# Shaping a nanobody interface against an MPN domain

This site on an MPN domain-containing protein from the Terrabacteria group poses a mixed chemical problem. A binder has to cover aliphatic and aromatic side chains on helix, strand and loop surfaces while accommodating the glutamines and charged residues among them.

Target sequence: MSLELPKALAEAMLTHAREEHPNECCGLLAGRGTRVERLYRGRNLDQSPYTYQLDPQEQLQFFREMDATGLELVGIYHSHTQSAAYPSRTDVARAFYPDAVYVIVGLRNGAPAESTEIRAFRIRDGQITEEELVEV

Starting nanobody (VHH): QWQLVESGGGLVQAGGSLRLSCTASGFTFSDLVMGWYRQTAGNEREWVAFILIDGSTEYADSVKGRFTISRDNAKNTVYLQMNSLKPEDTAVYYCAAYDFSGPVGFRYWGQGTPVTVSS

The predicted pose of the binder on its target:
Amino acid sequence: MSLELPKALAEAMLTHAREEHPNECCGLLAGRGTRVERLYRGRNLDQSPYTYQLDPQEQLQFFREMDATGLELVGIYHSHTQSAAYPSRTDVARAFYPDAVYVIVGLRNGAPAESTEIRAFRIRDGQITEEELVEV
Amino acid sequence: QWQLVESGGGLVQAGGSLRLSCTASGFTFSDLVMGWYRQTAGNEREWVAFILIDGSTEYADSVKGRFTISRDNAKNTVYLQMNSLKPEDTAVYYCAAYDFSGPVGFRYWGQGTPVTVSS
Repeated sequence: MSLELPKALAEAMLTHAREEHPNECCGLLAGRGTRVERLYRGRNLDQSPYTYQLDPQEQLQFFREMDATGLELVGIYHSHTQSAAYPSRTDVARAFYPDAVYVIVGLRNGAPAESTEIRAFRIRDGQITEEELVEV
Repeated sequence: QWQLVESGGGLVQAGGSLRLSCTASGFTFSDLVMGWYRQTAGNEREWVAFILIDGSTEYADSVKGRFTISRDNAKNTVYLQMNSLKPEDTAVYYCAAYDFSGPVGFRYWGQGTPVTVSS
């Protein structure tokens, strides 16, 4: 299976990650089936370079907007500011959406202007499977 | 296994009242944000109300002043008191639960309870 991510939304995700550096950014990806149609930038309540906690009030609003437009949660994104774009032990322990795609933006330490990587994963019962990410 | 079970729906005359209940099991109920949605045939689900963990409430404009959401954590139950009902309130009403204990919230749906408001 693959996740279809529009180029404009991939750029918006990277912009969000760079703006929040050195803290992790986070947000939701909404769409239909395997195609992302909308990106919701979240506020990371942890304000931390190591963890994220999406603001519950924003999440409620995002779900209302998804419901009003017939979109569903397709993915969850966050950035890694100190490590590669791969789920950490903490990410795995807190992955409560087995049917969503976890999208991780890797920002290399000290190099926000250099190329970043975006990788997608499914996390189910503590097991990580990489999902193909197709820019469309 | 979790469950959300709605009850209290039925047929009521315009101007009347109904009280919907939703009982949750398999959750730590006091940690949930609870909500009510409604849906008419051929349309998306419409948000009606939320009640937050701290007891604060939010309402859709179409129901403000007529509907009241409340919760009883000891009974693992959320309520929707619907007063001054109108024919346009006719819908299937769904309970929703949001578990925000993780970094991203998880949403659960009940099965729905139909409400018909006759003129």

However plausible they look, all structures and binding effects here are computed, not measured. Numbering is sequential along each chain and follows no antibody scheme. Each design edits the current lead, initially the starting nanobody. Edited residues always belong to the binder, and their contact partners to the target.

## 1. Val104Ile

Val104, in CDR3, rests against target Ile76 and Tyr97. Isoleucine leaves predicted binding about the same and is not kept. It additionally reaches target Leu28, Tyr52 and Leu54, but the wider contact brings no evident benefit in this background.

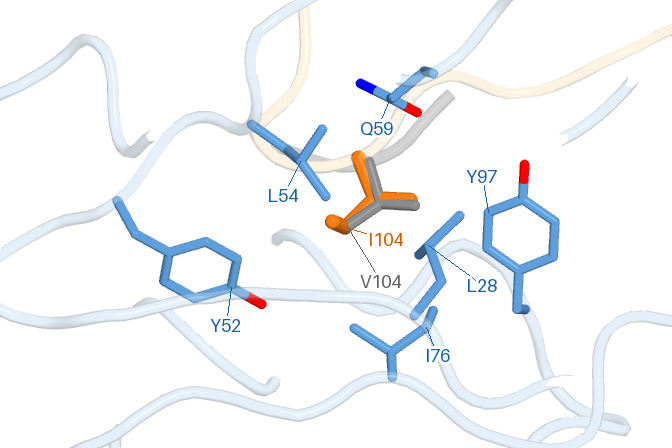
Val104Ile among target Leu28, Tyr52, Leu54, Ile76 and Tyr97, with the old side chain gray, the new one orange and target residues blue. Throughout, dashed lines are the polar contacts of just the one model drawn; a bond that most other predictions lack is treated as absent in the text.

## 2. Gly105Lys

The backbone of Gly105 in CDR3 hydrogen-bonds to target Gln59 and Tyr97. Lysine brings a large predicted loss, and the complex cannot be modelled reliably. A loop lying this close to the target probably has no room for a long side chain.

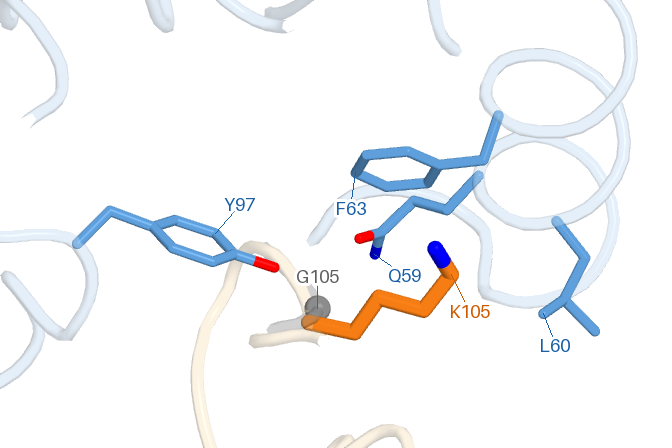
Gly105Lys beside target Gln59, Leu60, Phe63 and Tyr97.

## 3. Phe106Leu

Phe106 in CDR3 lies against target Tyr97 and makes a backbone hydrogen bond to it. The design comes out ahead in the prediction and becomes the current lead. Leu106 lacks that bond but touches both Phe96 and Tyr97, suggesting that a smaller, branched side chain fits these rings better.

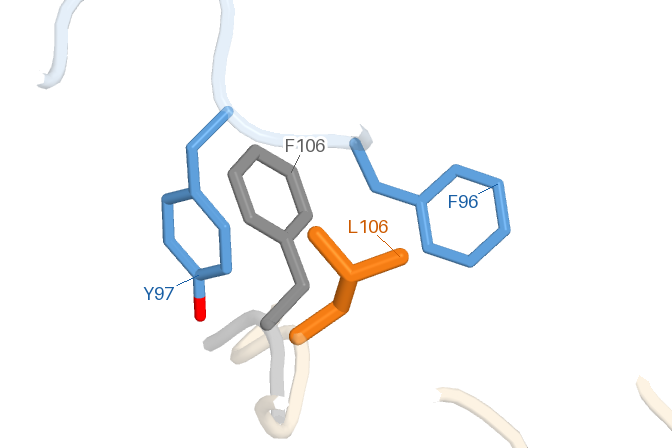
Phe106Leu with target Phe96 and Tyr97.

## 4. Val33Thr + Ser101Gly + Val104Ile

Val33 in CDR1 contacts target Leu60, Ser101 in CDR3 grazes Gln53, and Val104 now meets Leu28, Ile76 and Tyr97. The combination is a better predicted binder and is carried forward.

Thr33 retains Leu60, Gly101 brushes Gln53 and Arg94, and Ile104 adds target Tyr52 and Leu54. Fuller hydrophobic packing may contribute, although this design alone cannot separate the edits.

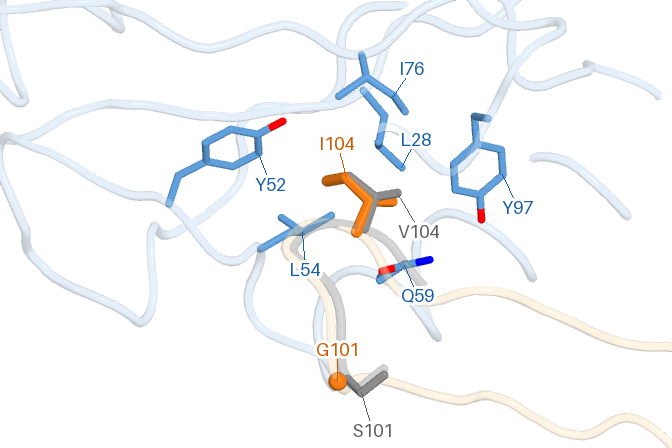
Val104Ile + Ser101Gly with target Leu28, Tyr52, Leu54, Ile76 and Tyr97.

## 5. Tyr98Phe + Phe100Leu + Leu106Phe

In CDR3, Tyr98 touches target Leu60, Phe100 covers Pro56, Gln59 and Leu60 while its backbone bonds to Gln53, and Leu106 meets Phe96 and Tyr97. The design falls far behind in the prediction.

Phe98 adds target Phe63, and Phe106 regains the backbone bond to Tyr97. Leu100 keeps its packing partners, but hydrogen bonding to Gln53 shifts from binder positions 100 and 102 to Gly101. The loop may settle less favorably, though no single edit can be blamed.

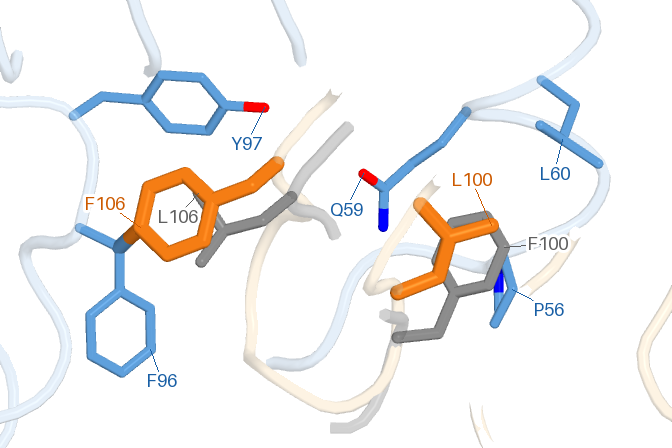
Phe100Leu + Leu106Phe with target Pro56, Gln59, Leu60, Phe96 and Tyr97.

## 6. Ile104Val

Ile104 sits among target Leu28, Tyr52, Leu54, Ile76 and Tyr97. Shortening it is predicted to impair binding, so isoleucine stays. Valine retains only Ile76 and Tyr97, and a new backbone bond from binder Leu106 to Tyr97 does not compensate. The extra carbon appears useful here, unlike in design 1, so its value seems to depend on the surrounding sequence.

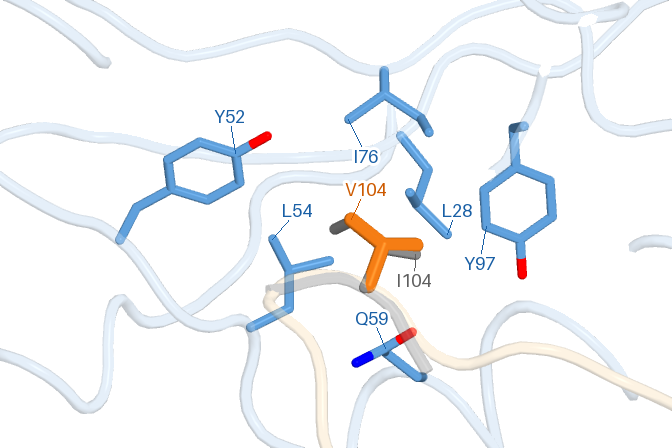
Ile104Val among target Leu28, Tyr52, Leu54, Ile76 and Tyr97.

## 7. Thr28Ile + Thr33Val + Ile104Val

Thr28 in CDR1 has no lasting target contact, Thr33 touches Leu60, and Ile104 occupies its hydrophobic pocket. The result is a poorer predicted binder. Ile28 finds no partner and Val33 keeps Leu60, while Val104 loses target Tyr52 and Leu54. Given design 6, that lost packing could suffice as an explanation.

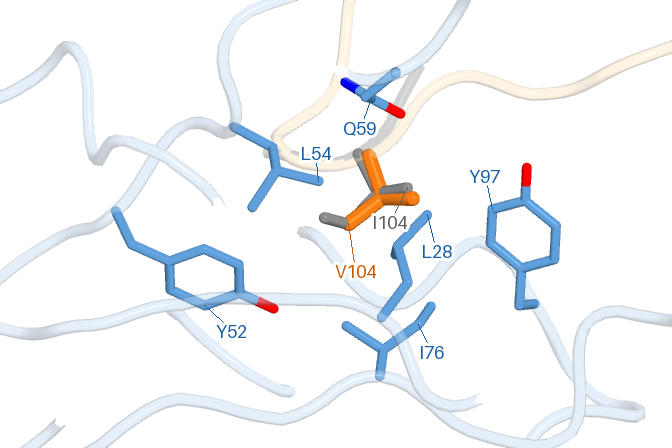
Ile104Val with target Leu28, Tyr52, Leu54, Ile76 and Tyr97.

## 8. Glu58Met + Pro103Met

Glu58 in CDR2 forms a salt bridge with target Arg64. Pro103 in CDR3 lies against target Tyr52 and Arg94 and pairs backbone to backbone with Leu54. The predicted loss is large.

Met58 only skims Arg64, whereas Met103 keeps proline's contacts and adds Thr90 and Asp91. Losing the charge pair, proline's rigidity or both probably outweighs the added surface.

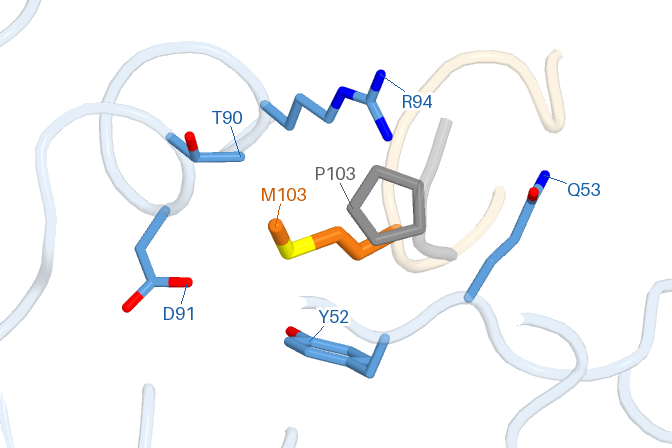
Pro103Met near target Tyr52, Thr90, Asp91 and Arg94.

## 9. Leu52Asn + Tyr98Phe

Binder Leu52, in CDR2, scarcely reaches target Gln57, and Tyr98 rests on Leu60. Together the edits are predicted to improve binding, and this design becomes the current lead.

Asn52 hydrogen-bonds to Gln57, while Phe98 keeps Leu60 without the hydroxyl. An amide facing an amide and a nonpolar ring facing leucine are both sensible matches, and either could supply the gain.

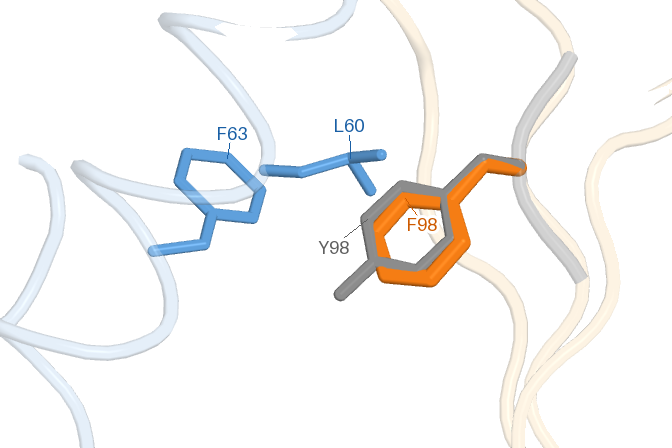
Tyr98Phe beside target Leu60 and Phe63.

## 10. Glu58Asn + Gly102Gln + Arg107Met

Glu58 pairs with target Arg64. In CDR3, the Gly102 backbone bonds to Gln53, and Arg107 lies on Phe63 while forming a salt bridge with Asp67. This is a far poorer predicted binder.

Asn58 grazes Gln57, Gln102 trades its bond for contact with Phe96, and Met107 retains only Phe63. Binder Glu44 also leaves target Gly70. The missing salt bridges are a likely contributor.

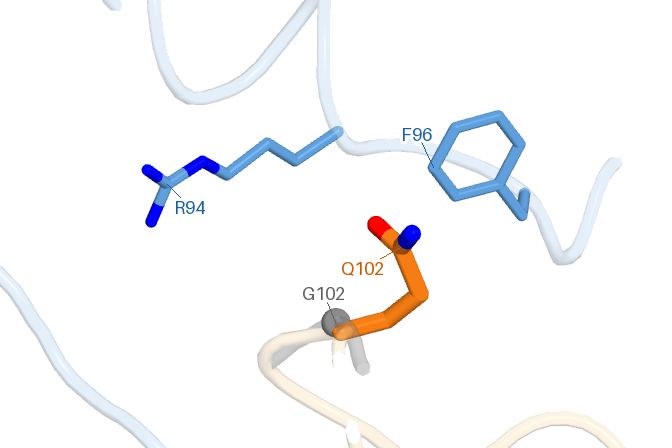
Gly102Gln near target Arg94 and Phe96.

## 11. Asn52Leu + Leu106Thr

Asn52 hydrogen-bonds to target Gln57, and Leu106 covers Phe96 and Tyr97. The design comes out about level in the prediction, so the current lead stands.

Leu52 only brushes Gln57 and Leu60, and Thr106 hardly meets the aromatic rings. These thinner contacts do not explain the tie, which suggests that neither original interaction is essential.

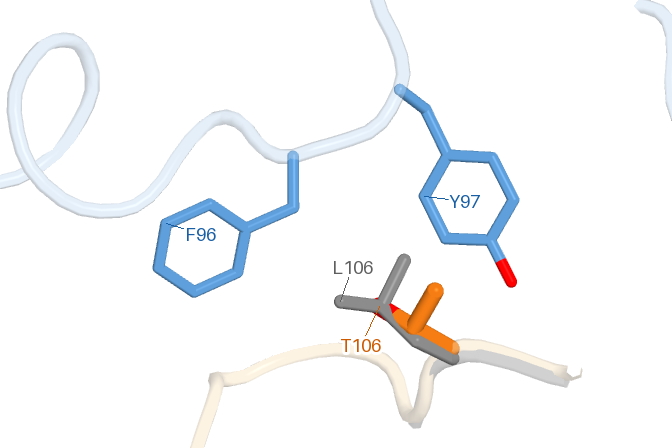
Leu106Thr beside target Phe96 and Tyr97.

## 12. Gly102Asp + Pro103Leu

Gly102 and Pro103 make backbone bonds to target Gln53 and Leu54 respectively, and the proline also touches Tyr52 and Arg94. Replacing both is predicted to impair binding severely, and no dependable binding geometry emerges. Glycine's freedom next to proline's constraint may allow a turn that the replacements cannot reproduce.

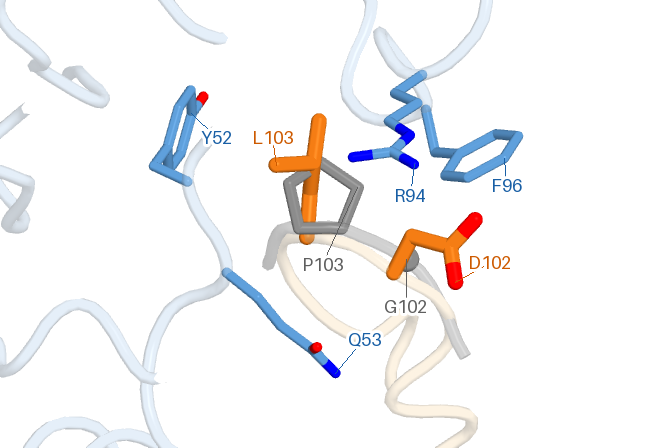
Gly102Asp + Pro103Leu with target Tyr52, Gln53, Arg94 and Phe96.

## 13. Asn52Glu + Pro103Ser + Leu106Gly

Asn52 bonds to target Gln57, Pro103 engages Tyr52, Leu54 and Arg94, and Leu106 meets Phe96 and Tyr97. The design comes out behind in the prediction.

Glu52 keeps the Gln57 bond, Ser103 hydrogen-bonds to the backbones of target Tyr52, Leu54 and Arg94, and binder Arg107 gains a backbone bond to Tyr97. However, Gly106 has little contact left, and binder Gly102 loses its Gln53 bond. A looser loop may cost more than the new bonds return.

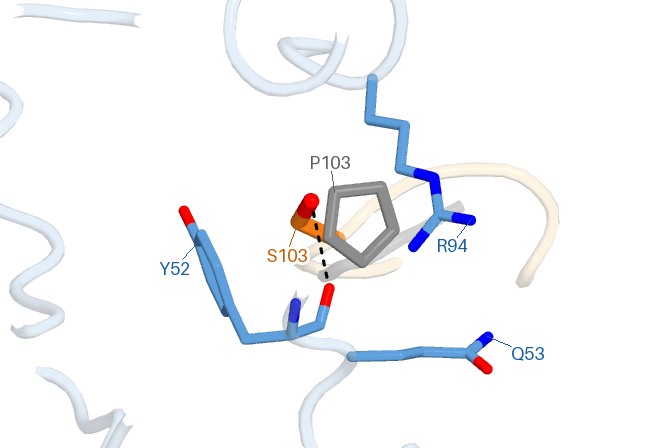
Pro103Ser near target Tyr52, Gln53 and Arg94.

## 14. Leu32Ala + Asn52Leu + Leu106Phe

Leu32 in CDR1 has no consistent target partner, Asn52 bonds to Gln57, and Leu106 touches Phe96 and Tyr97. A large predicted loss follows.

Ala32 also lacks a partner, Leu52 gives up the hydrogen bond, and Phe106 still meets both rings. The contacts do not account for so large a drop. Leu32 might support the binder's own loops, and design 3 also disfavors phenylalanine at 106.

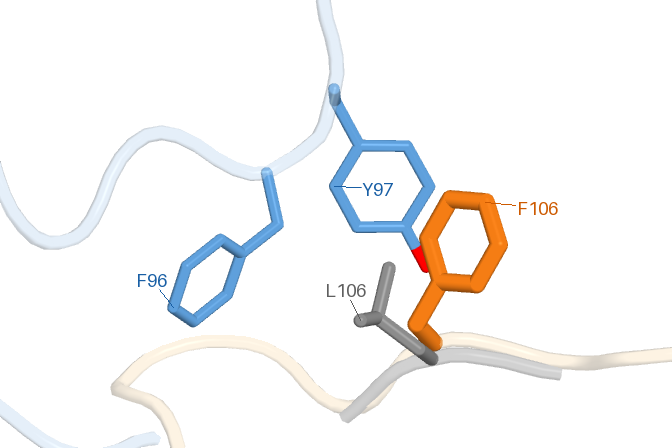
Leu106Phe with target Phe96 and Tyr97.

## 15. Gly105Asn + Leu106Gln + Arg107Lys

Gly105 bonds to target Gln59 and Tyr97, Leu106 lies on Phe96 and Tyr97, and Arg107 engages Phe63 and Asp67. The design ends far behind in the prediction, with its placement on the target uncertain. As in design 2, crowding at position 105 is plausible, though the other edits may contribute.

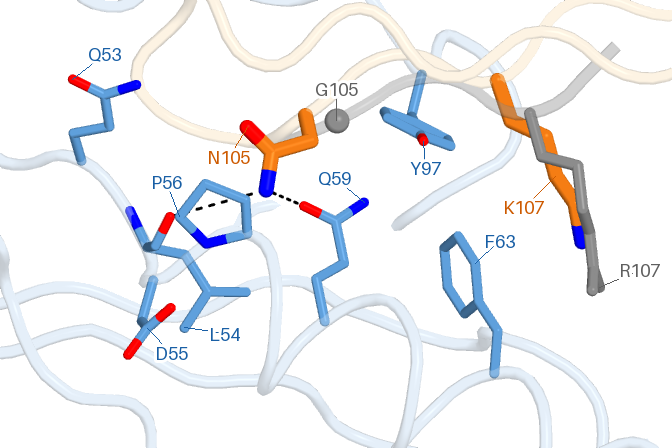
Gly105Asn + Arg107Lys with target residues including Gln59, Phe63 and Tyr97.

## 16. Phe100His + Gly102Arg + Ile104Ser

Phe100 covers target Pro56, Gln59 and Leu60 and, like Gly102, bonds to Gln53 through its backbone. Ile104 fills the pocket by target Ile76. This is a much poorer predicted binder, without a trustworthy model of the complex. The edits probably remove nonpolar packing while crowding the turn.

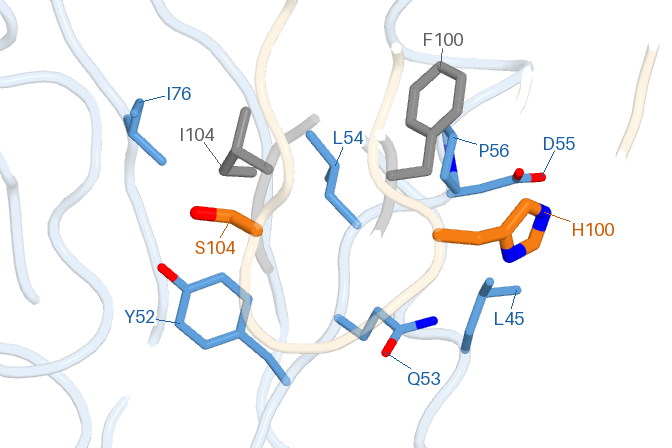
Phe100His + Ile104Ser with target Tyr52, Gln53, Leu54, Pro56 and Ile76.

## 17. Arg107Ala

Arg107 lies across target Phe63 and pairs with Asp67. Truncating it is predicted to impair binding greatly. Ala107 loses both partners and merely grazes Tyr97. This single edit isolates the arginine's importance, which probably comes from combining a long packing surface with a positive charge.

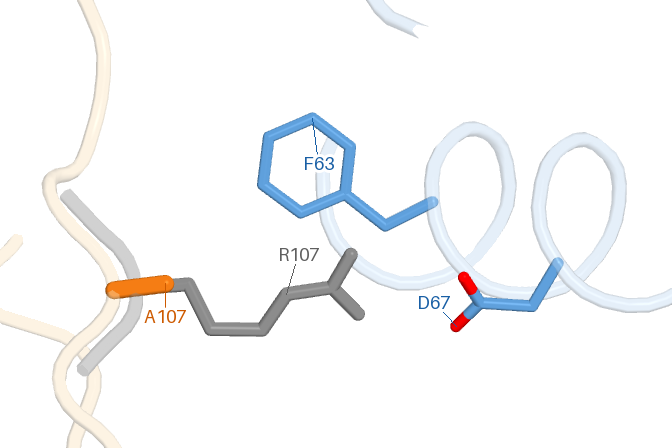
Arg107Ala beside target Phe63 and Asp67.

## 18. Glu58Trp + Gly102Asn

Glu58 makes the salt bridge to target Arg64, and Gly102 bonds to Gln53. The predicted loss is again large, and no bound arrangement can be assigned with confidence. Tryptophan cannot replace the negative charge and asparagine may strain the turn, but their effects cannot be separated.

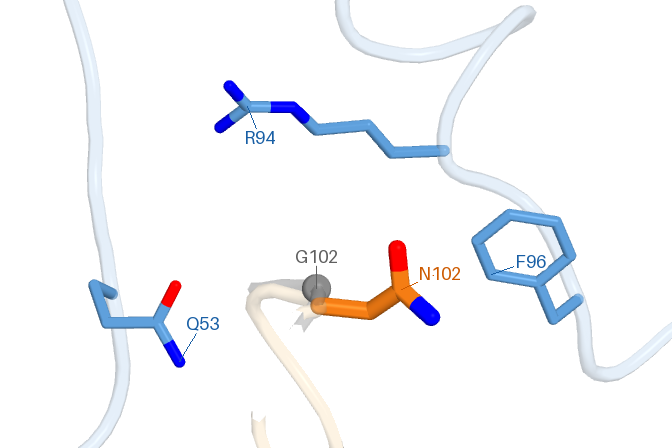
Gly102Asn near target Gln53, Arg94 and Phe96.

## The final design and what the target favors

Design 9 is the best overall and a far better predicted binder than the start, with a confidently modelled interface. It carries Val33Thr + Leu52Asn + Tyr98Phe + Ser101Gly + Val104Ile + Phe106Leu.

Final sequence: QWQLVESGGGLVQAGGSLRLSCTASGFTFSDLTMGWYRQTAGNEREWVAFINIDGSTEYADSVKGRFTISRDNAKNTVYLQMNSLKPEDTAVYYCAAFDFGGPIGLRYWGQGTPVTVSS

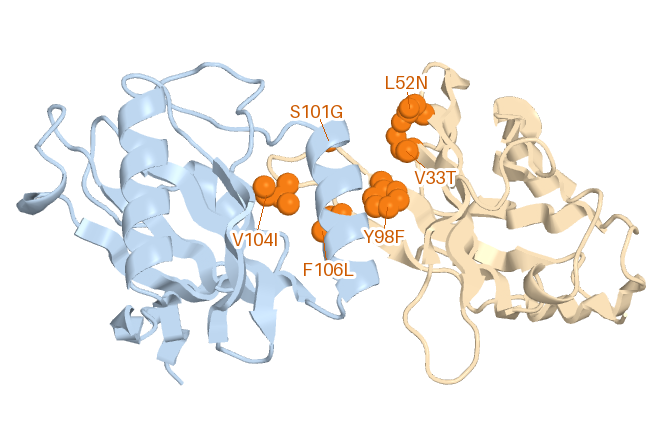
The final complex, with the target pale blue, the binder pale orange and side chains that differ from the start as orange spheres.

The predictions favor an interface carried by CDR3. Single edits support arginine at binder position 107 for target Phe63 and Asp67, glycine at 105 for close backbone approach, leucine over phenylalanine at 106, and, in the improved background, isoleucine at 104 for the hydrophobic pocket.

Combined edits give less direct support for keeping the binder's aromatic Phe100, its Gly102 and Pro103 turn, and acidic Glu58 opposite target Arg64. Binder Thr33 and Phe98 cover target Leu60, and the unedited Trp47 and Phe50 lie against Arg64. Binder Asn52 suits target Gln57 but appears replaceable.

The predictions disfavor designs that add side chains at 102 or 105, remove the salt bridges, or give up the proline at 103, even when new contacts appear.